# Mutating a minibinder against a RidA family protein

The target, a RidA family protein: MERKPILDAKTIGPYSPAQKVGNFLFVSGQIGLNPTTGVLENKDIETETKQTLVNLLAILNSAGYDSGDVISTTVYLKDIGDFAAMNAVYASFFQQGNYPTRATVQVAALPKDARVEISAIAYRQHKR

The starting binder, an 83-residue helical design: EEEEEESEEDKKYREEFLKLADELLRRLRELYKKTGDKRIKNKINILEILRSFYRNRGKIPPKYLLRYAKQIRRMLDRMERRR

In silico complex, binder last:
């Protein structure tokens, strides 16, 4: 399968924001950087999670997908104690009754000392 | 509140986004009432989150959010032109 990078979103390193392969879109992990200010929105975990998911939406939208097309996510937390607060924001961002599959794990560190990072896989059907 | 003053350009973008979000929420809610389409409900939920988040003067919506909102408006405009 031929792959196609999605280049509309800013990155902070040597990686694509997303790669499209057939109907699948593979989206790099997002942290809560405000792309206008360059500052991590880290007032609290709820705010940071909202910015993370908004950044994910930007990449999805630039590739012609939306949050309803996301079939799988991985959530990385600096502190698993943030799970409930992260989850409340996460739940409102995806379609109830059609949530993506998910793994949530605690990690030793995240880039820019972030509290949360979320990666995603999306799929858009050929026939609508 | 004691928030720092935005640049005039940044204030313009925030106001434009918030105004468009209000228009879209009204139109999407009407469409959801008629159709029960959960994809429309999801768009409503996202726009409500974005509106609430960017109402604060210290948070400047990026250009992609205005683009996202305009894409929804184009979708709604297309649907209203169809029978």
């Amino acid at each position: 399968m031929e792959r196609k990078p999605i280049l509309d979103a800013k990155t902070i390193g040597p990686y694509s924001p997303a790669q499209k392969v057939g109907n699948f879109l593979f989206v790099s992990g997002q942290i809560g950087l405000n792309p206008t200010t360059g500052v991590l929105e880290n007032k609290d975990i709820e705010t940071e999670t909202k910015q993370t998911l908004v950044n994910l939406l930007a990449i999805l939208n630039s590739a012609g997908y939306d949050s309803g097309d996301v079939i799988s996510t991985t959530v990385y937390l600096k502190d698993i104690g943030d799970f409930a607060a992260m989850n409340a924001v996460y739940a409102s961002f995806f379609q109830q009754g059609n949530y993506p599959t998910r793994a949530t794990v605690q990690v030793a560190a995240l880039p820019k000392d972030a509290r949360v990072e979320i990666s995603a896989i999306a799929y858009r059907q050929h026939k609508r | 509140e004691e928030e720092e003053e935005e640049s005039e350009e940044d204030k313009k973008y925030r106001e434009e986004f918030l105004k468009l979000a209000d228009e879209l929420l009204r139109r999407l809610r009407e469409l959801y009432k008629k159709t029960g389409d959960k994809r429309i409900k999801n768009k409503i939920n996202i726009l409500e989150i974005l509106r609430s988040f960017y109402r604060n003067r210290g948070k400047i919506p990026p250009k992609y959010l205005l683009r996202y909102a305009k894409q929804i408006r184009r979708m709604l405009d297309r649907m209203e032109r169809r029978r």

The site is a helical face of the target, running from Thr47 to Asn61 and flanked by Ser92, Phe93 and a loop around Pro35. The binder meets it with its second and third helices and the loop between them. All structures and outcomes here are computed, and none is confirmed by experiment. Each step is compared with the template, the best design so far.

## Step 1: L50E/K59W

The predicted effect of L50E/K59W on binding is unfavorable, so the starting design remains the template. There, binder Leu50 rests against target Val54 and Leu57, and binder Lys59 forms a salt bridge with target Glu41. The variant cannot be placed reliably on the target. Putting a carboxylate against hydrophobic residues is a plausible cause, though the bulky tryptophan may contribute.

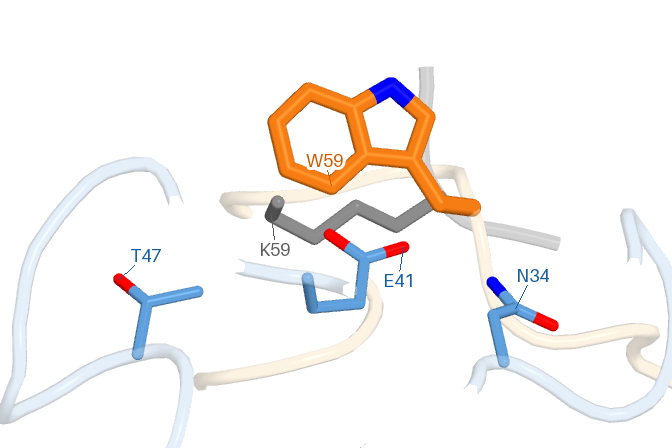
K59W laid onto the earlier pose, with the old side chain in gray, the new one in orange and target Asn34, Glu41 and Thr47 in blue. The close-ups each come from a single predicted structure, whose polar contacts are dashed; only those that persist from model to model count as bonds in the text.

## Step 2: Y64M

Adding Y64M should leave binding about the same, and the template stays. Tyr64, on the binder's third helix, lies against target Pro35 and Ala58 and hydrogen-bonds to the backbone of target Val54. Methionine keeps only the Ala58 contact, which suggests that the ring and its hydroxyl bring little net benefit.

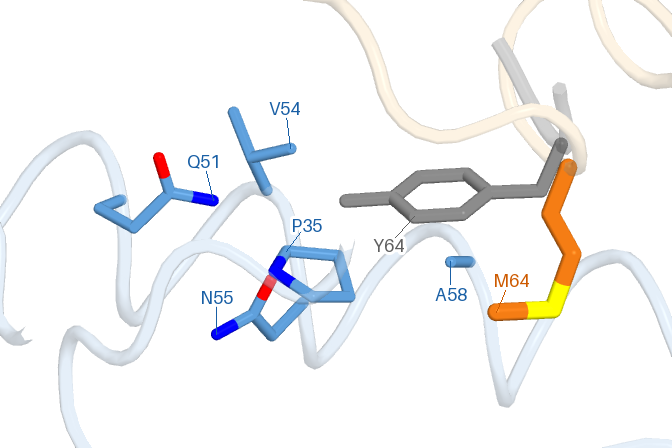
Y64M with target Pro35, Gln51, Val54, Asn55 and Ala58.

## Step 3: K59A

For K59A, the computed verdict on binding is neutral, and the template is unchanged. This loop position gives up its salt bridge with target Glu41, and its backbone instead hydrogen-bonds to target Gln51. Binder Tyr64 gains a hydrogen bond to the target's Asp8 backbone, while contacts with target Thr36, Ser92 and Gln95 lapse. The gains and losses apparently balance.

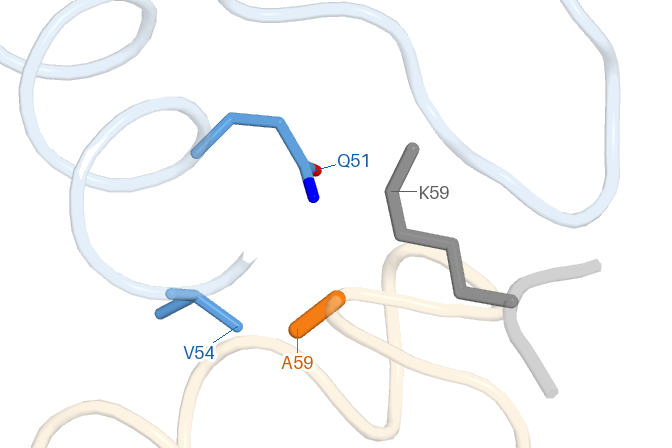
K59A near target Gln51 and Val54, with the old binder laid onto the new pose.

## Step 4: K59A/Y64M

Together, K59A/Y64M have a favorable predicted effect on binding, and this pair becomes the template. Binder Ala59 again bonds through its backbone to target Gln51, and binder Met64 now reaches target Leu57 as well as Ala58. Among other shifts, binder Asn45 and Asn56 gain hydrogen bonds to the target's Ser92 backbone and Glu41, respectively, while binder Ile60 leaves target Thr36.

Neither mutation helps alone. Perhaps the two smaller side chains together let the binder settle in a way that neither allows separately.

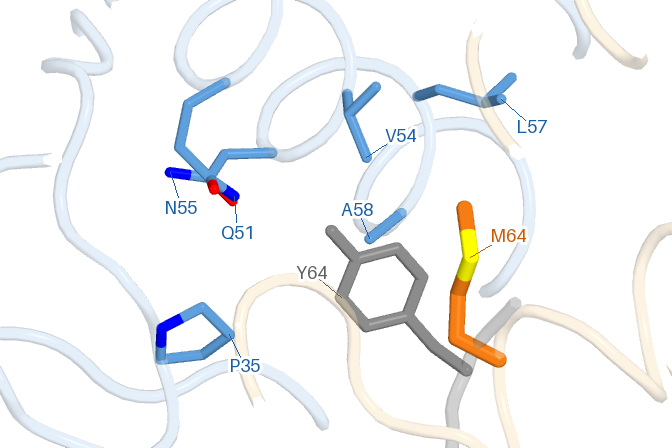
Y64M with target Pro35, Val54, Leu57 and Ala58 among the surrounding residues.

## Step 5: F53L

Introducing F53L is expected to tighten binding, and the mutation joins the template. On the binder's second helix, Phe53 sits against target Lys50 and Gln51. Leucine preserves that packing and adds target Val54. A branched aliphatic side chain seems to fit better than a flat ring between the valine and the hydrocarbon portions of those polar residues.

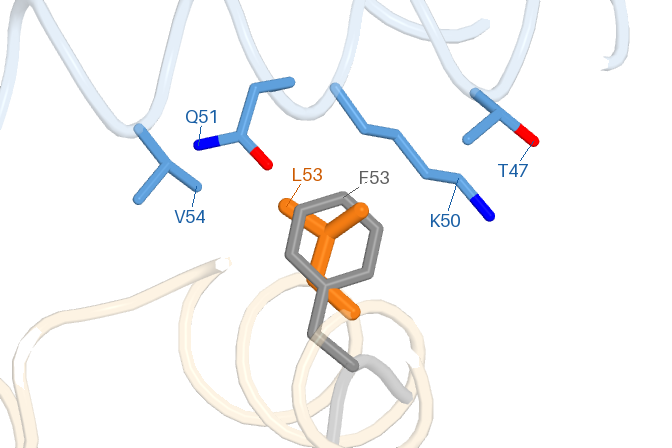
F53L with target Thr47, Lys50, Gln51 and Val54.

## Step 6: I49N/A59S

With I49N/A59S, the modelled verdict on binding is strongly unfavorable, and both are dropped. Binder Asn49 still lies against target Lys50 and Phe93, as isoleucine does, and adds a hydrogen bond to target Ser92. Binder Ser59 bonds to target Asn34 in place of the backbone link to Gln51, and binder Asn45 loses its bond to Ser92. The new polar contacts may be poor compensation for losing a hydrophobe beside Phe93, but the two mutations cannot be separated.

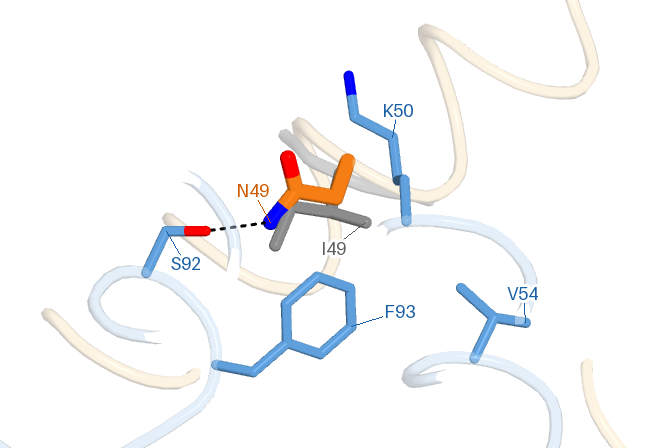
I49N with target Lys50, Val54, Ser92 and Phe93.

## Step 7: L53K/G58L

The computed effect of L53K/G58L on binding is severely unfavorable, so the template holds. No trustworthy pose emerges. Lysine would put a positive charge where binder Leu53 packs beside the target's own Lys50. Leucine could crowd the loop where the backbone of binder Gly58 hydrogen-bonds to target Thr36. Either might be enough.

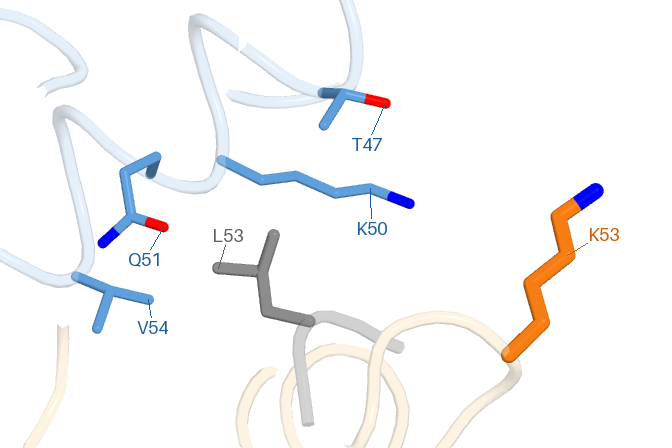
L53K laid onto the earlier pose, with target Thr47, Lys50, Gln51 and Val54.

## Step 8: S52E/G58T

Adding S52E/G58T should make binding much weaker, and neither is kept. Binder Ser52 only grazes target Lys50, whereas glutamate packs against it and forms a salt bridge. However, binder Thr58 loses glycine's backbone bond to target Thr36 and merely brushes Asn34, Glu41 and Gln51. Binder Ile49 also slips off target Phe93. Both variants that replace Gly58 fare badly, hinting that the loop needs glycine's flexibility, although each carries a second mutation.

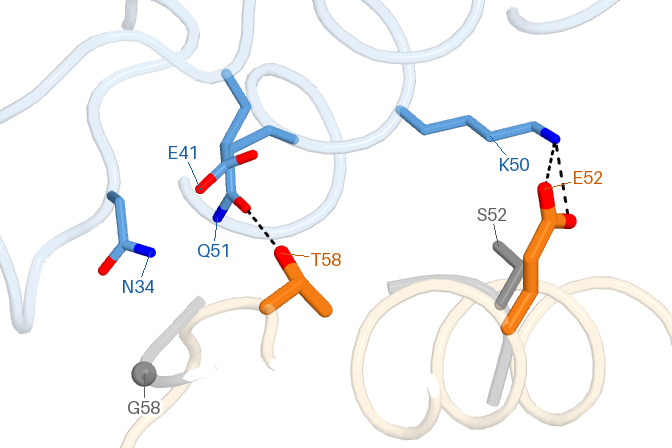
G58T and S52E with target Asn34, Glu41, Lys50 and Gln51, the old binder laid onto the new pose.

## Step 9: L31F/I60G

For L31F/I60G, the predicted verdict on binding is favorable, and both enter the template. Position 31, on the binder's first helix, makes no lasting target contact with either side chain. In the loop, removing binder Ile60 actually removes packing against target Val54. The contacts do not explain the gain, which could come from a freer loop or from altered packing within the binder.

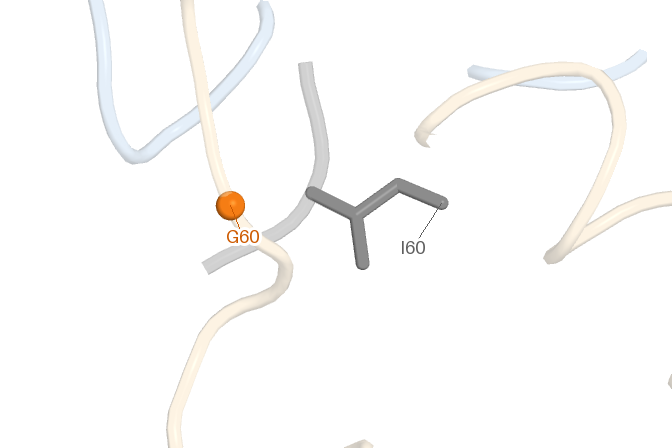
I60G, with the old binder laid onto the new pose and no target residue close enough to draw.

## Step 10: L53A

L53A has a strongly unfavorable predicted effect on binding and is discarded. Alanine loses leucine's packing against target Lys50 and Gln51 and hardly reaches Val54. Binder Leu50 picks up target Leu57, evidently too little to compensate. With phenylalanine, leucine and alanine now compared through single mutations, position 53 appears to need a medium-sized hydrophobe that fills the space.

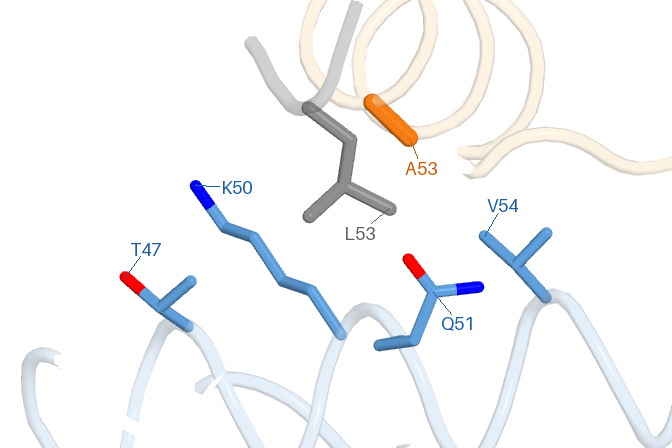
L53A with target Thr47, Lys50, Gln51 and Val54.

## Step 11: I46N/Q71S

Introducing I46N/Q71S is expected to weaken binding greatly, so the template stays. In the template, binder Ile46 leans on target Phe93 and binder Gln71 hydrogen-bonds to target Asn61. The variant has no dependable pose. Asparagine is a poor hydrophobic partner for the ring, and serine may be too short to reach Asn61, so both helices could be losing support.

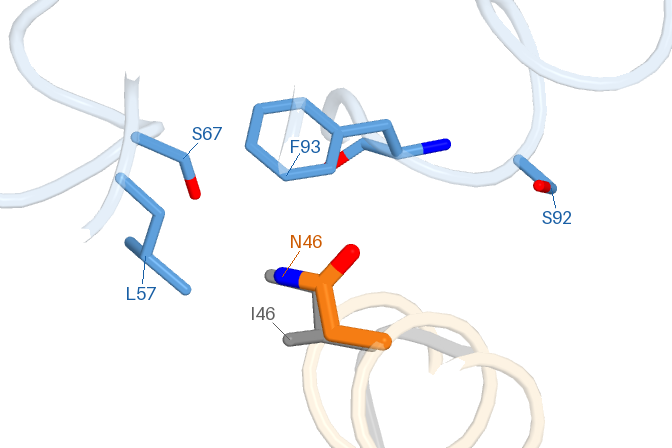
I46N laid onto the earlier pose, with target Leu57, Ser67, Ser92 and Phe93.

## Step 12: D10T/N42D

With D10T/N42D, the computed verdict on binding is strongly unfavorable, and the pair is set aside. Binder Thr10 skims target Thr36, where aspartate has no stable contact. Binder Asp42 stays against target Gln95 but loses asparagine's hydrogen bond to the Phe93 backbone. Binder Ala59 regains its bond to target Gln51 as Leu53 loses contact with that residue. Aspartate cannot donate a side-chain hydrogen bond to a carbonyl, making N42D the likelier, though unproven, cause.

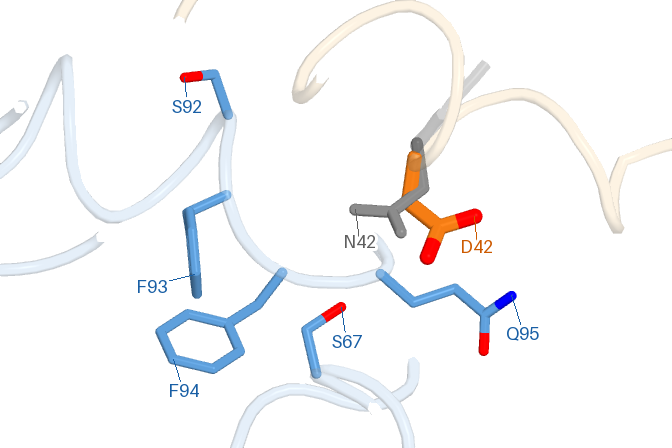
N42D with target Ser67, Ser92, Phe93, Phe94 and Gln95.

## Step 13: G60T

The modelled effect of G60T on binding is unfavorable, so the template keeps its glycine. Binder Gly60 has no persistent target contact, and threonine adds only glancing ones with target Pro35 and Thr36. Threonine is beta-branched, like the original isoleucine, so it may restrict the loop in a similar way.

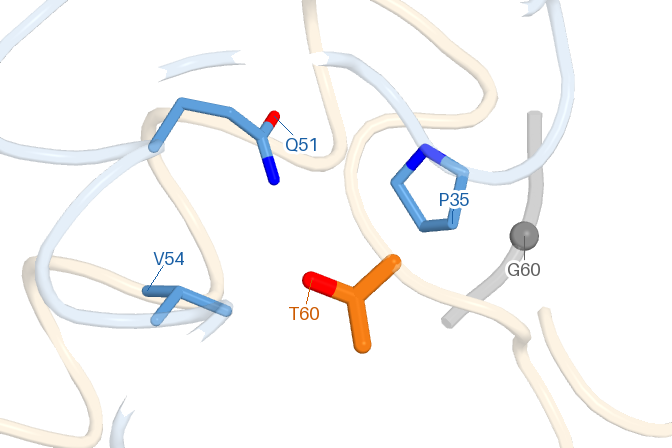
G60T near target Pro35, Gln51 and Val54, with the old binder laid onto the new pose.

## Step 14: S52N/M64Y

Adding S52N/M64Y should make binding far weaker, and neither carries forward. Binder Asn52 loses serine's faint contact with target Lys50. The restored Tyr64 gives up methionine's packing on target Ala58 and only grazes Asn61. Binder Gly58 gains a backbone bond to target Asn34, but Leu53 parts from target Gln51. This fits a preference for methionine once position 59 is alanine, though S52N may share the blame.

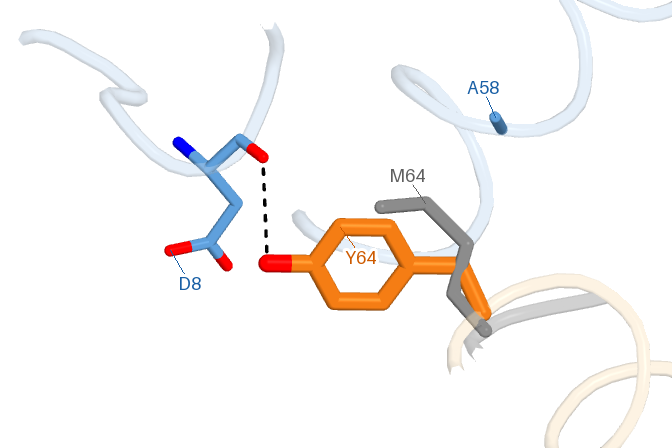
M64Y with target Asp8 and Ala58.

## Step 15: P61W

For P61W, the predicted verdict on binding is strongly favorable, and it becomes the template. Binder Pro61, in the loop, has no sustained target contact. Tryptophan packs against target Pro35, Asn55 and Ala58 and hydrogen-bonds to Asn55.

The pose shifts too: binder Tyr54 meets target Val54, binder Arg57 forms a salt bridge with target Glu41, and the binder's Gly58 backbone bonds to target Asn34. The indole probably suits this patch because it combines a broad nonpolar face with a hydrogen-bond donor.

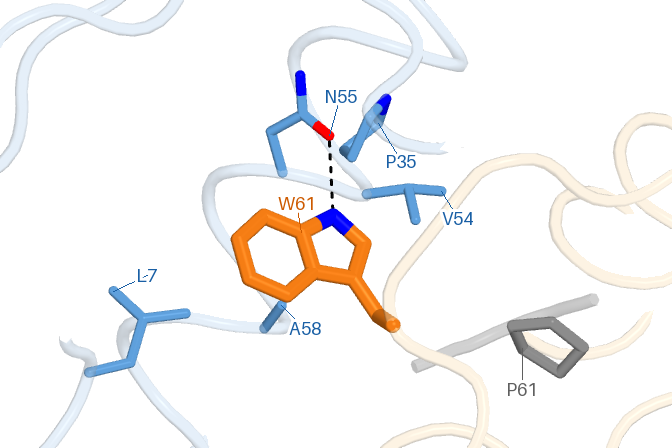
P61W with target Leu7, Pro35, Val54, Asn55 and Ala58, the old binder laid onto the new pose.

## Step 16: E5G/L28M

E5G/L28M has essentially no predicted effect on binding, and the template stands. Neither original residue makes a lasting target contact. Binder Gly5 just brushes target Thr36, Met28 stays out of the interface, and binder Leu50 gains contact with target Leu57. Both positions seem peripheral to recognition.

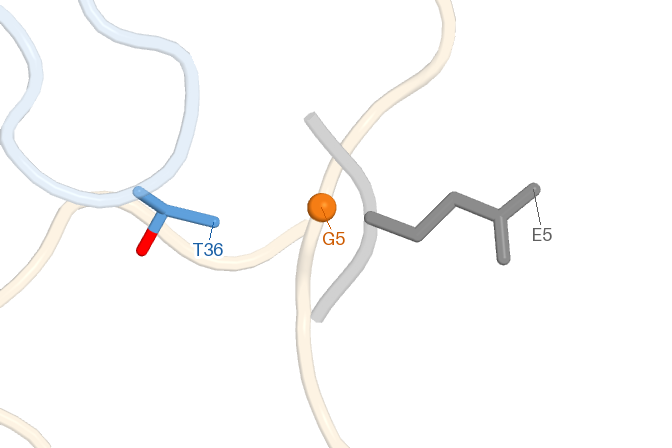
E5G near target Thr36.

## The final design

The best design overall is the one from step 15: EEEEEESEEDKKYREEFLKLADELLRRLREFYKKTGDKRIKNKINILEILRSLYRNRGAGWPKMLLRYAKQIRRMLDRMERRR

It carries L31F/F53L/K59A/I60G/P61W/Y64M. Its modelled interface is confident, and it is predicted to bind far better than the starting design.

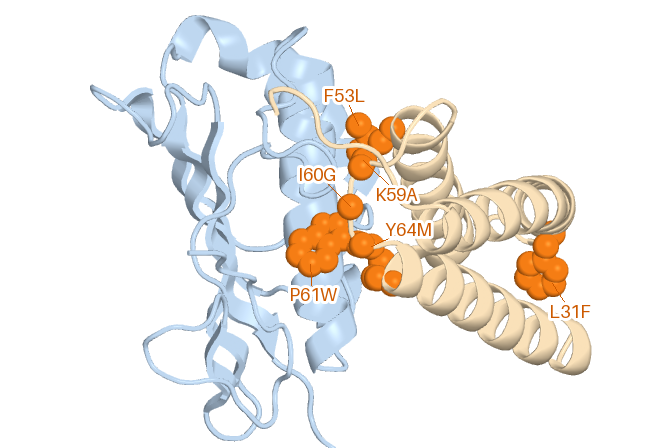
The final complex, with the target in pale blue, the binder in pale orange and side chains that differ from the start as orange spheres.

## What this target wants

The predictions favor a hydrophobic stripe on the binder's second helix, with Ile46 and Ile49 against target Phe93 and Leu50, Leu53 and Tyr54 around target Val54. The clearest evidence is for leucine at binder position 53 and for tryptophan at 61, which covers target Pro35, Asn55 and Ala58.

They also favor small residues in the binder loop, where Gly58, Ala59 and Gly60 bond through their backbones to target Asn34, Gln51 and Thr36, respectively. Binder Met64, against target Ala58, helps in combination with Ala59. Around this core, binder Asn42 and Asn45 bond to the target backbone from Ser92 to Phe94, and binder Arg67 and Gln71 to target Asn61. Binder Lys43 and Arg57 pair with target Asp66 and Glu41.

The predictions argue against alanine at binder position 53 and threonine at 60. On the weaker evidence of paired mutations, they also disfavor polar or charged residues in the hydrophobic stripe, larger residues at 58 and aspartate at 42. An added salt bridge or hydrogen bond is no guarantee of a predicted gain when packing or backbone contacts are lost with it.